Designing a minibinder for a fructose-family PTS IIA component

This site asks a binder to solve two chemical problems at once: covering exposed hydrophobic side chains while accommodating the acidic loop and scattered polar groups around them. The target is a PTS system IIA component of the Fru family, from Petrotogaceae, and the binder is a helical miniprotein of 78 residues.

Target sequence: MSLFDEKLIFLDYESKNKKDILKNLSKELENMGYVDSYKNFSKAVLEREKHSTTGIGFNIAIPHGKSSSVHEPFVVLAKPKKSLEWESLDDEPVDMIFLIGVPEKSADEHLKILQKLSVNLMDEKFRENLKNAESKEEILNLVKNIE

Starting binder sequence: SPNMNAAQRRARWLRILQLLIELMQARNPAQVLQAIIDEVREGRDGIEDPAVRRDWRRRGERMLEAARYLYRLLRRAQ

Predicted structure:
């Protein structure tokens, strides 16, 4: 299964704050069958956030969770309607979110996903192209080669 | 120790953020983690204003927490 899917791209997504968007995206995932329990998955993601922020700077966050509610790895790409506070390492709000889910029994799948994302996120042009993209199709074309 | 202005502090922090992304790539992770530690320390040492240095220390602690957590994850994948 591809890590990126048009169904997992959310643009102009209404949300109040970090906890709200993570919970609501988890509900979307449950409704689409990517997670068995949105509560279980969002709890895993929020527990990970407690260790250290996933707001890595450049207005980007990479929240992630390993959960028994996840059966296949996935990546949600969300652009919230307004920038969200994420306690980011550069003290800037977040306007682009890569929410990563992996199965509980995955040995290192989330690290492989993070590694692949980081190669592309290092590229300023890639980050600018994603920020300027106005459709799910544009975004999918930019991310489809991240394996 | 030289005293960094605001632009110099922002530039150093940008370099630290780039090192964190480099750490995520898992190439030479021990070397990259050490580079992050060194940059945070050198930034702190280059600030004379106590309030600004305290803020830098806060950011540095959070950065090192994030970097060390990522480093531990990378090691467990071995």

All structures here, and every verdict on whether binding rises, falls or holds, come from computation rather than measurement. Each variant edits the parent, meaning the best binder so far.

1. In binder helix 1, Gln18 grazes target Phe58 and Met122, while Ile21 rests against target Ile56, Phe58, Ser118 and Met122. Is the Q18Y/I21L variant predicted to bind worse than the parent? Result: No, better, and both edits are kept. Tyr18 lies against target Phe58 and Met122 and hydrogen-bonds to Arg127, while Leu21 trades target Ile56 for Leu121. Fuller hydrophobic coverage may explain the gain, though neither edit can be credited alone.

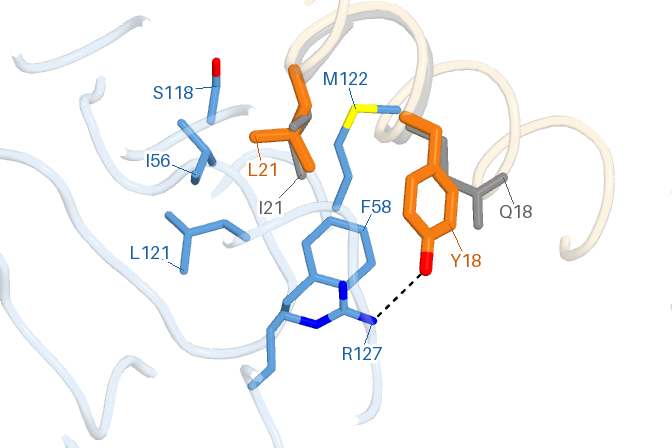
Q18Y/I21L near target Phe58, Leu121, Met122 and Arg127, with old side chains gray, new ones orange and target residues blue. Each close-up shows one of several predicted models, with close polar atoms joined by dashes; a bond that most other predictions lack is treated as absent in the text.

2. In binder helix 3, Arg59 forms a salt bridge with target Asp91, and Ala77 lightly touches target Asp108 and Leu111. Is predicted binding better after R59A/A77K, or not? Result: It is far worse, and the parent stays. The variant cannot be placed reliably on the target. The lost charge pair, the bulkier lysine or both could be responsible.

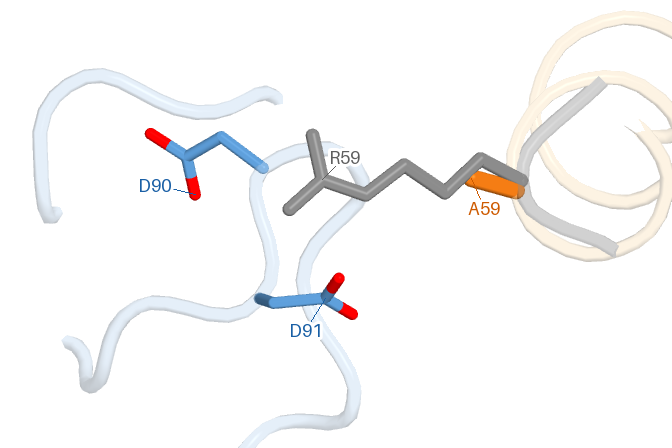
R59A near target Asp90 and Asp91, with the variant laid onto the parent's pose.

3. Binder Arg62, in helix 3, hydrogen-bonds to the backbone of target Glu87 and Ser88 and pairs with Asp91. Does R62H improve predicted binding? Result: No, it makes it much worse, so arginine stays. His62 only brushes target Leu89. Shorter and mostly uncharged, histidine probably cannot engage this acidic loop as arginine does.

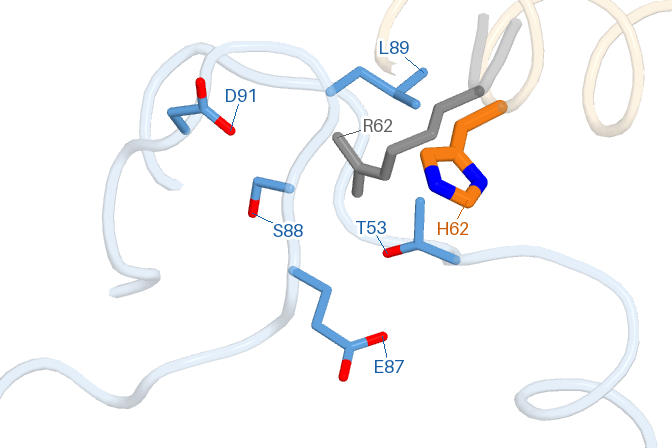
R62H beside target Glu87, Ser88, Leu89 and Asp91.

4. Arg44, in binder helix 2, has no consistent contact with the target. What would you anticipate from R44E? Result: An improvement in predicted binding, and the edit is carried forward. Glu44 makes no consistent contact either, so the interface does not explain the gain.

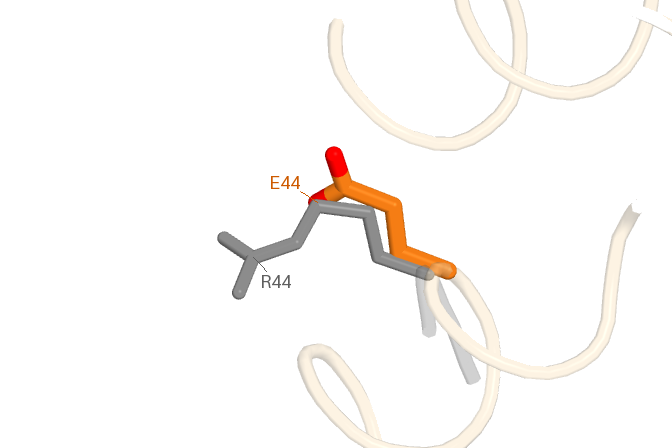
R44E, with no target residue close enough to draw.

5. In binder helix 3, Ala66 sits against target Leu89 and Ala77 against target Asp108. Does predicted binding go down after A66G/A77V? Result: Yes, sharply, and both edits are dropped. No dependable bound arrangement emerges. Glycine may loosen the helix and remove a contact, or branched valine may fit poorly, but the effects cannot be separated.

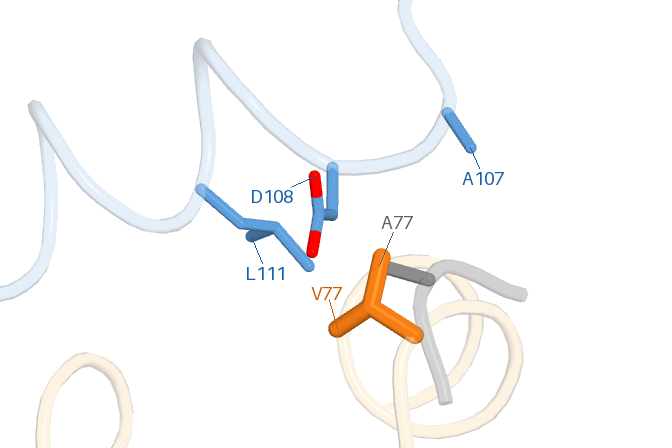
A77V near target Ala107, Asp108 and Leu111.

6. Leu73, in binder helix 3, makes no lasting target contact in the parent. Is the L73Q variant modelled as a tighter or a looser binder? Result: Tighter, and it becomes the parent. Gln73 hydrogen-bonds to target His110 and leans on Leu111, suggesting that a modestly sized polar side chain suits this spot.

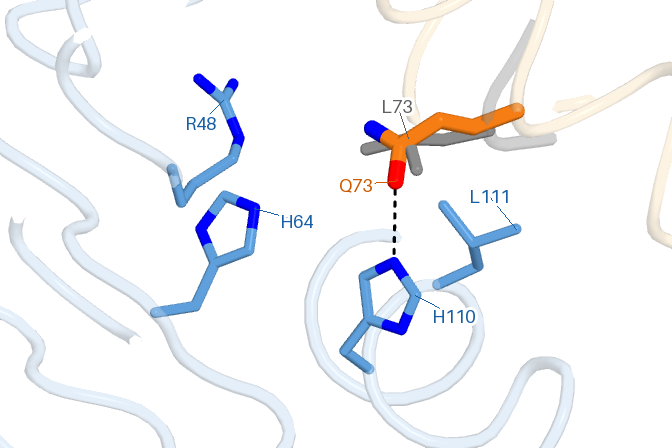
L73Q among target Arg48, His64, His110 and Leu111.

7. Binder Tyr18 lies against target Phe58, Met122 and Arg127, with a hydrogen bond to the arginine. Is the Y18D variant expected to bind worse than the parent? Result: Yes, far worse, and tyrosine stays. Asp18 hardly reaches target Phe58 and Met122. Binder Leu14 also loses target Phe58, and binder Gln73 its bond to target His110. A short, charged side chain is probably a poor cover for this hydrophobic patch.

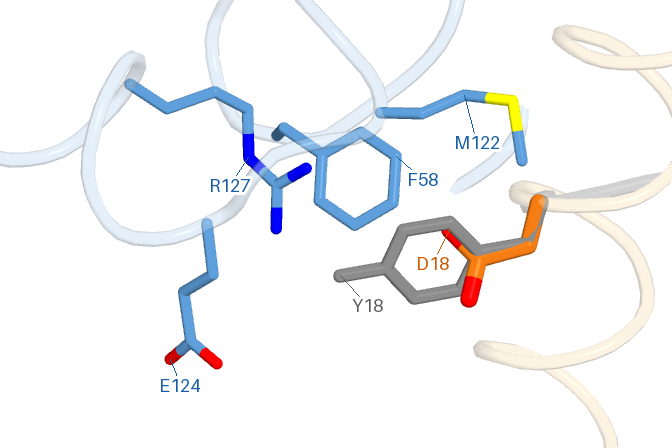
Y18D near target Phe58, Met122, Glu124 and Arg127.

8. Binder Gln73 hydrogen-bonds to target His110 and touches Leu111. Is computed binding better after Q73D, or not? Result: It is about the same, so glutamine remains. Asp73 keeps both contacts, though binder Leu17 loses touch with target Asp90. Either an amide or a carboxylate seems able to partner the histidine.

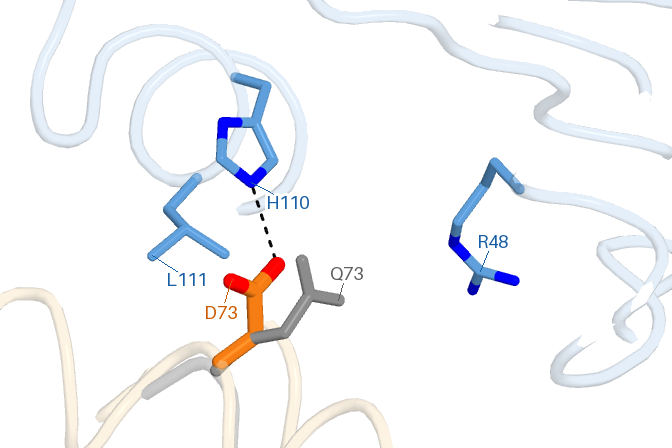
Q73D beside target Arg48, His110 and Leu111.

9. Binder Arg62 rests on target Glu87, bonds to the backbone there and at Ser88, and pairs with Asp91. Does R62F improve predicted binding? Result: No, it makes it far worse, and the edit is discarded. The model finds no trustworthy placement. A phenyl ring offers neither charge nor hydrogen-bond donors, which likely costs the binder its hold on the loop.

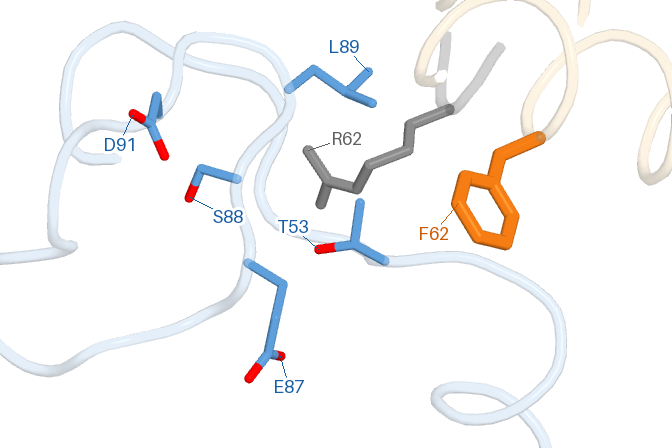
R62F near target Glu87, Ser88, Leu89 and Asp91.

10. Glu65, in binder helix 3, only skims target His51 and Ser52. What would you anticipate from the charge reversal E65K? Result: Essentially no change in predicted binding, and the parent stays. Lys65 skims the same residues plus target Lys50, apparently too lightly for its charge to matter.

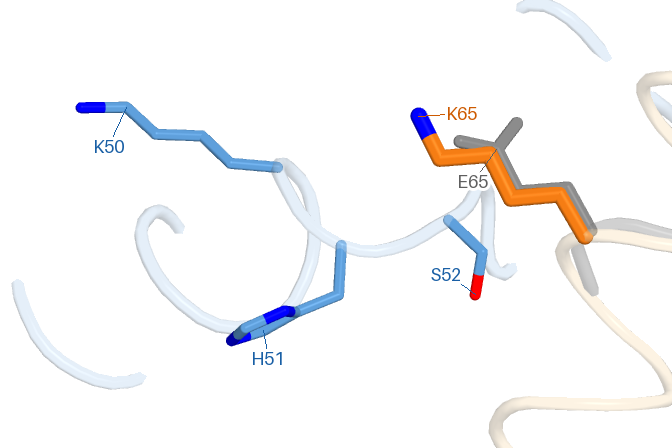
E65K beside target Lys50, His51 and Ser52.

11. Leu17, in binder helix 1, contacts target Gly57, Phe58 and Asp90, while Tyr69, in helix 3, lies against target Arg48 and His51. Does predicted binding fall after L17M/Y69E? Result: Yes, steeply, and neither edit is kept. The bound position becomes uncertain. Losing the aromatic ring could matter, as could methionine's flexibility, but this pairing cannot tell them apart.

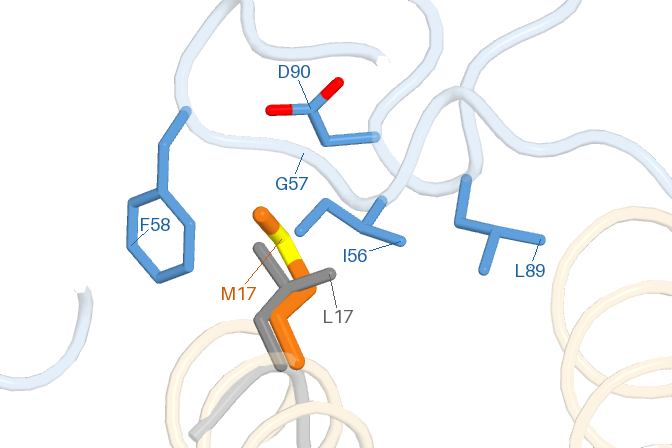
L17M near target Gly57, Phe58 and Asp90, with the variant overlaid on the parent's pose.

12. Met24, in binder helix 1, nestles against target Ile62, Leu114 and Ser118. Is the M24N variant predicted to be a tighter or a looser binder? Result: Much looser, so methionine stays. Asn24 holds no stable contact and the binder shifts, with its Leu17, Leu20 and Leu21 losing target Asp90, Ile56 and Phe58, respectively. The long nonpolar side chain appears to help seat the whole helix.

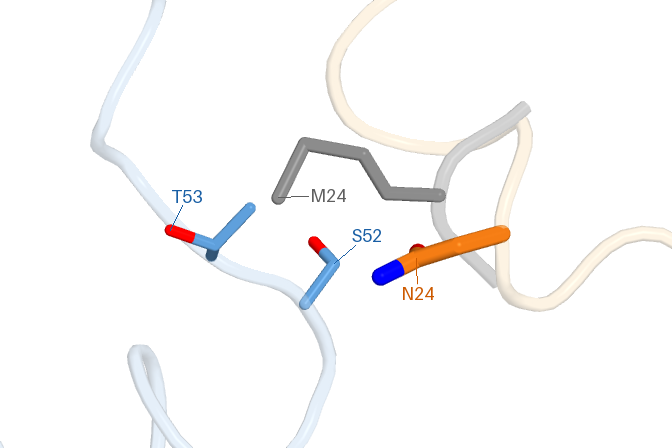
M24N near target Ser52 and Thr53, with the parent laid onto the variant's pose.

13. Binder Leu21 touches target Phe58, Ser118, Leu121 and Met122, and binder Tyr69 touches target Arg48 and His51. Is the L21I/Y69R variant expected to bind worse than the parent? Result: Yes, far worse, and both edits are dropped. No reliable complex is obtained. Isoleucine may fit less well, or the new arginine may repel target Arg48. Both variants that replace Tyr69 fare badly, but each carries another edit.

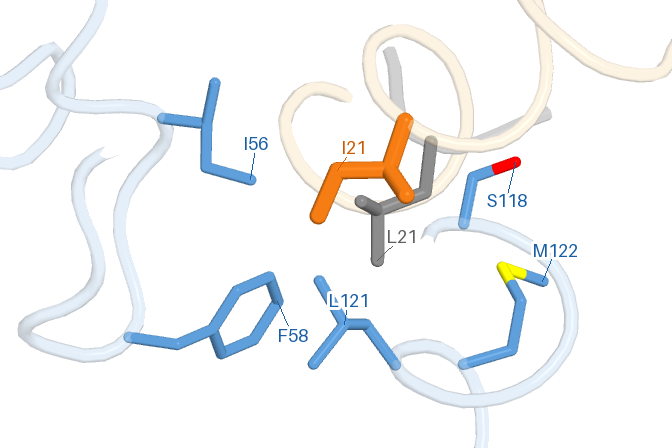
L21I near target Phe58, Ser118, Leu121 and Met122, with the variant placed in the parent's pose.

14. Binder Tyr18 spans target Phe58, Met122 and Arg127. Is predicted binding better after Y18V, or not? Result: It is much worse, and tyrosine remains. Val18 scarcely meets target Phe58 and Met122. Contacts elsewhere rearrange, with binder Leu14 and Leu20 losing target Phe58 and Ile56. Hydrophobicity alone seems insufficient without tyrosine's reach, ring or hydrogen bond.

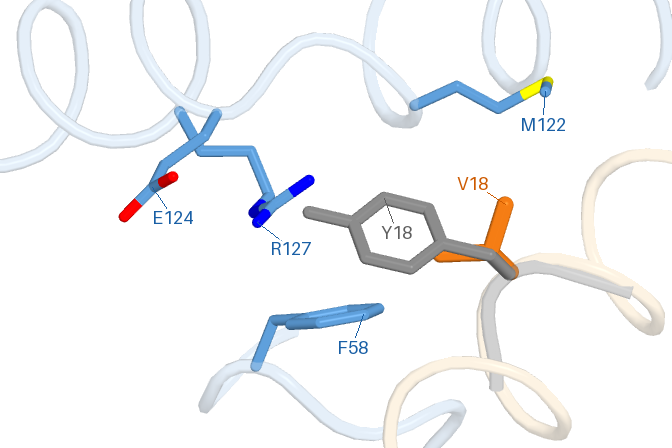
Y18V beside target Phe58, Met122, Glu124 and Arg127.

15. Leu14, in binder helix 1, rests on target Phe58. Does L14Q improve predicted binding? Result: No, it is roughly neutral, and leucine stays. Gln14 only grazes the ring. This contact may be dispensable because binder Leu17, Tyr18 and Leu21 also cover that phenylalanine.

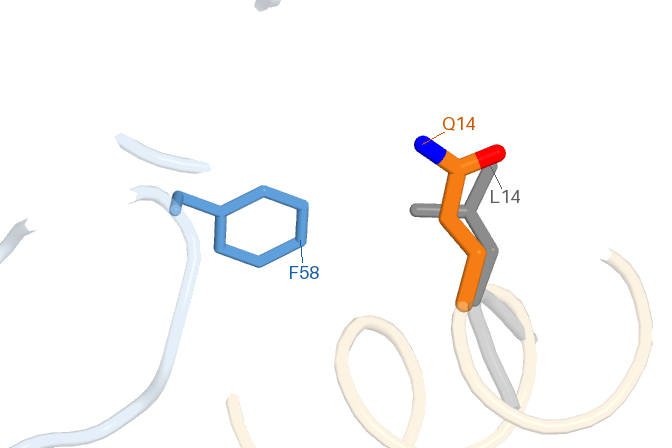
L14Q next to target Phe58.

16. Binder Arg62 engages the backbone of target Glu87 and Ser88 and the charge of Asp91. What would you anticipate from R62K? Result: Essentially no change in computed binding, so the parent is retained. Lys62 preserves the backbone hydrogen bonds and salt bridge, while leaning on target Leu89 in place of Glu87. Set beside histidine and phenylalanine, it suggests that the loop needs a long, positively charged donor.

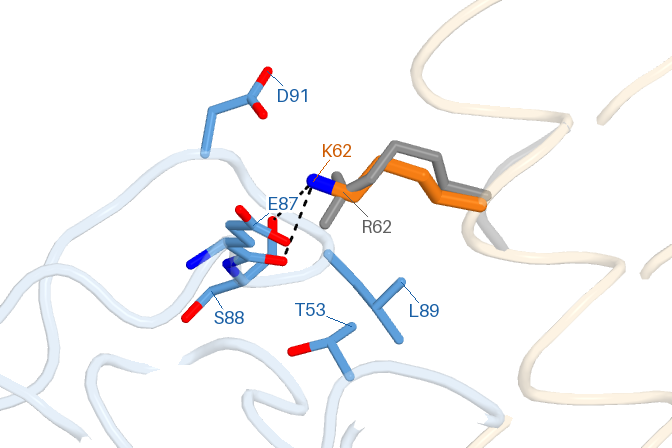
R62K among target Glu87, Ser88, Leu89 and Asp91.

17. Binder Leu17 sits against target Gly57, Phe58 and Asp90. Does predicted binding go down after L17R? Result: Yes, it goes down, and leucine stays. Arg17 forms a salt bridge with target Asp90 but leaves Gly57, and binder Trp13 loses its hydrogen bond to the backbone of target Leu89. The new charge pair apparently does not repay the disturbance around it.

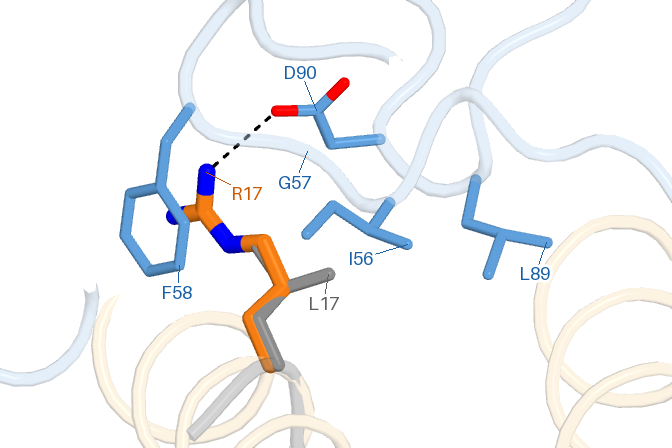
L17R near target Gly57, Phe58, Leu89 and Asp90.

18. Ala26, in a binder loop, just reaches target Gln115. Is the A26R variant a tighter or a looser binder than the parent? Result: Neither, as predicted affinity is about level, and the edit is not kept. Arg26 rests on target Gln115 and forms a salt bridge with Asp108. The cost of ordering and partly dehydrating a flexible side chain may offset these contacts.

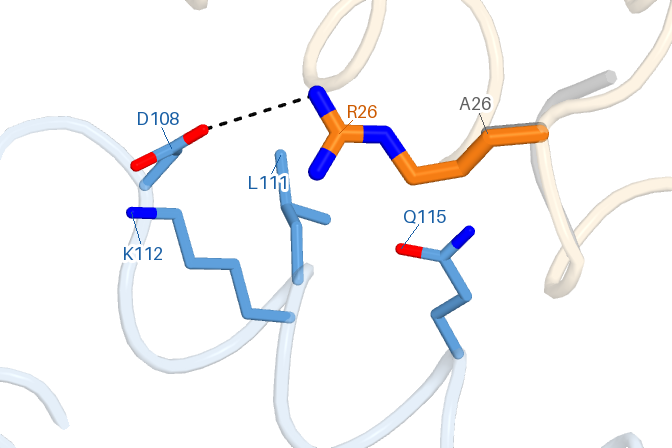
A26R near target Asp108, Leu111, Lys112 and Gln115.

19. Binder Gln73 bonds to target His110 and lies against Leu111. Is the Q73Y variant predicted to bind worse than the parent? Result: Yes, worse, and glutamine stays. Tyr73 still hydrogen-bonds to target His110, but rests on that histidine instead of Leu111. The smaller glutamine and aspartate may do better because they combine the bond with the leucine contact.

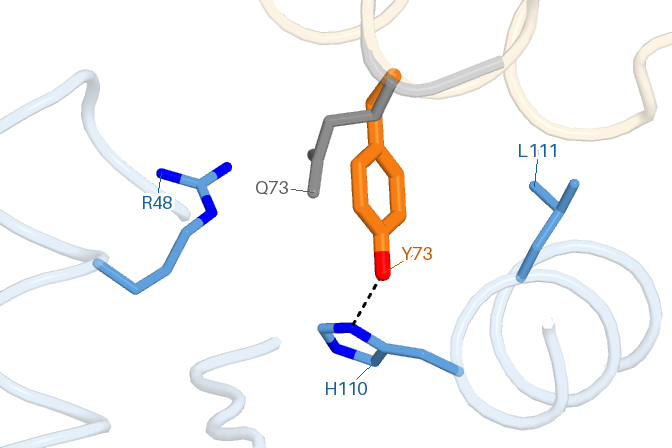
Q73Y beside target Arg48, His110 and Leu111.

The best design overall is variant 6, which carries Q18Y/I21L/R44E/L73Q. It is predicted to bind far better than the start, and its interface is modelled with confidence.

Final binder sequence: SPNMNAAQRRARWLRILYLLLELMQARNPAQVLQAIIDEVREGEDGIEDPAVRRDWRRRGERMLEAARYLYRQLRRAQ

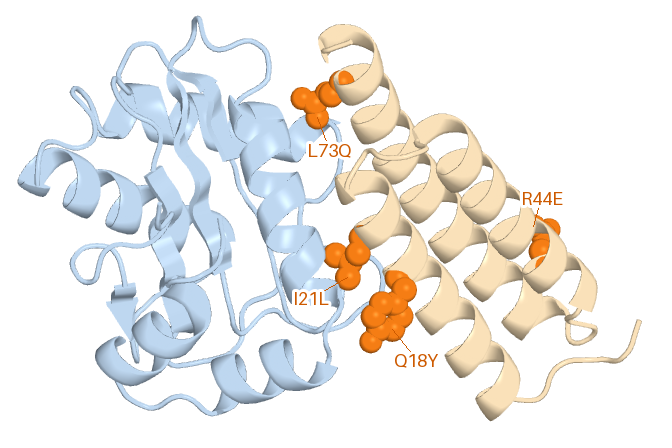
The whole final complex, with the target pale blue, the binder pale orange and side chains that differ from the start as orange spheres.

What does this target want from a binder? On binder helix 1, the predictions favor a broad nonpolar face: leucine at 17, tyrosine at 18 reaching across target Phe58 and Met122 to Arg127, and a long hydrophobic side chain at 24 against target Ile62 and Leu114. Binder Leu20 and Leu21 complete that face, though neither is tested alone.

On binder helix 3, they favor arginine or lysine at 62 for the target's acidic loop, and glutamine or aspartate at 73 for target His110 and Leu111. Binder Arg59, Ala66, Tyr69 and Ala77 are prudent to retain, although the evidence comes only from paired edits. Binder Glu44 is favored for reasons the contacts do not reveal, and positions 14, 26 and 65 tolerate the edits tried.

The predictions argue against short side chains at binder position 18, a small polar one at 24, rings at 62 or 73, and arginine at 17. An added salt bridge does not by itself bring tighter predicted binding.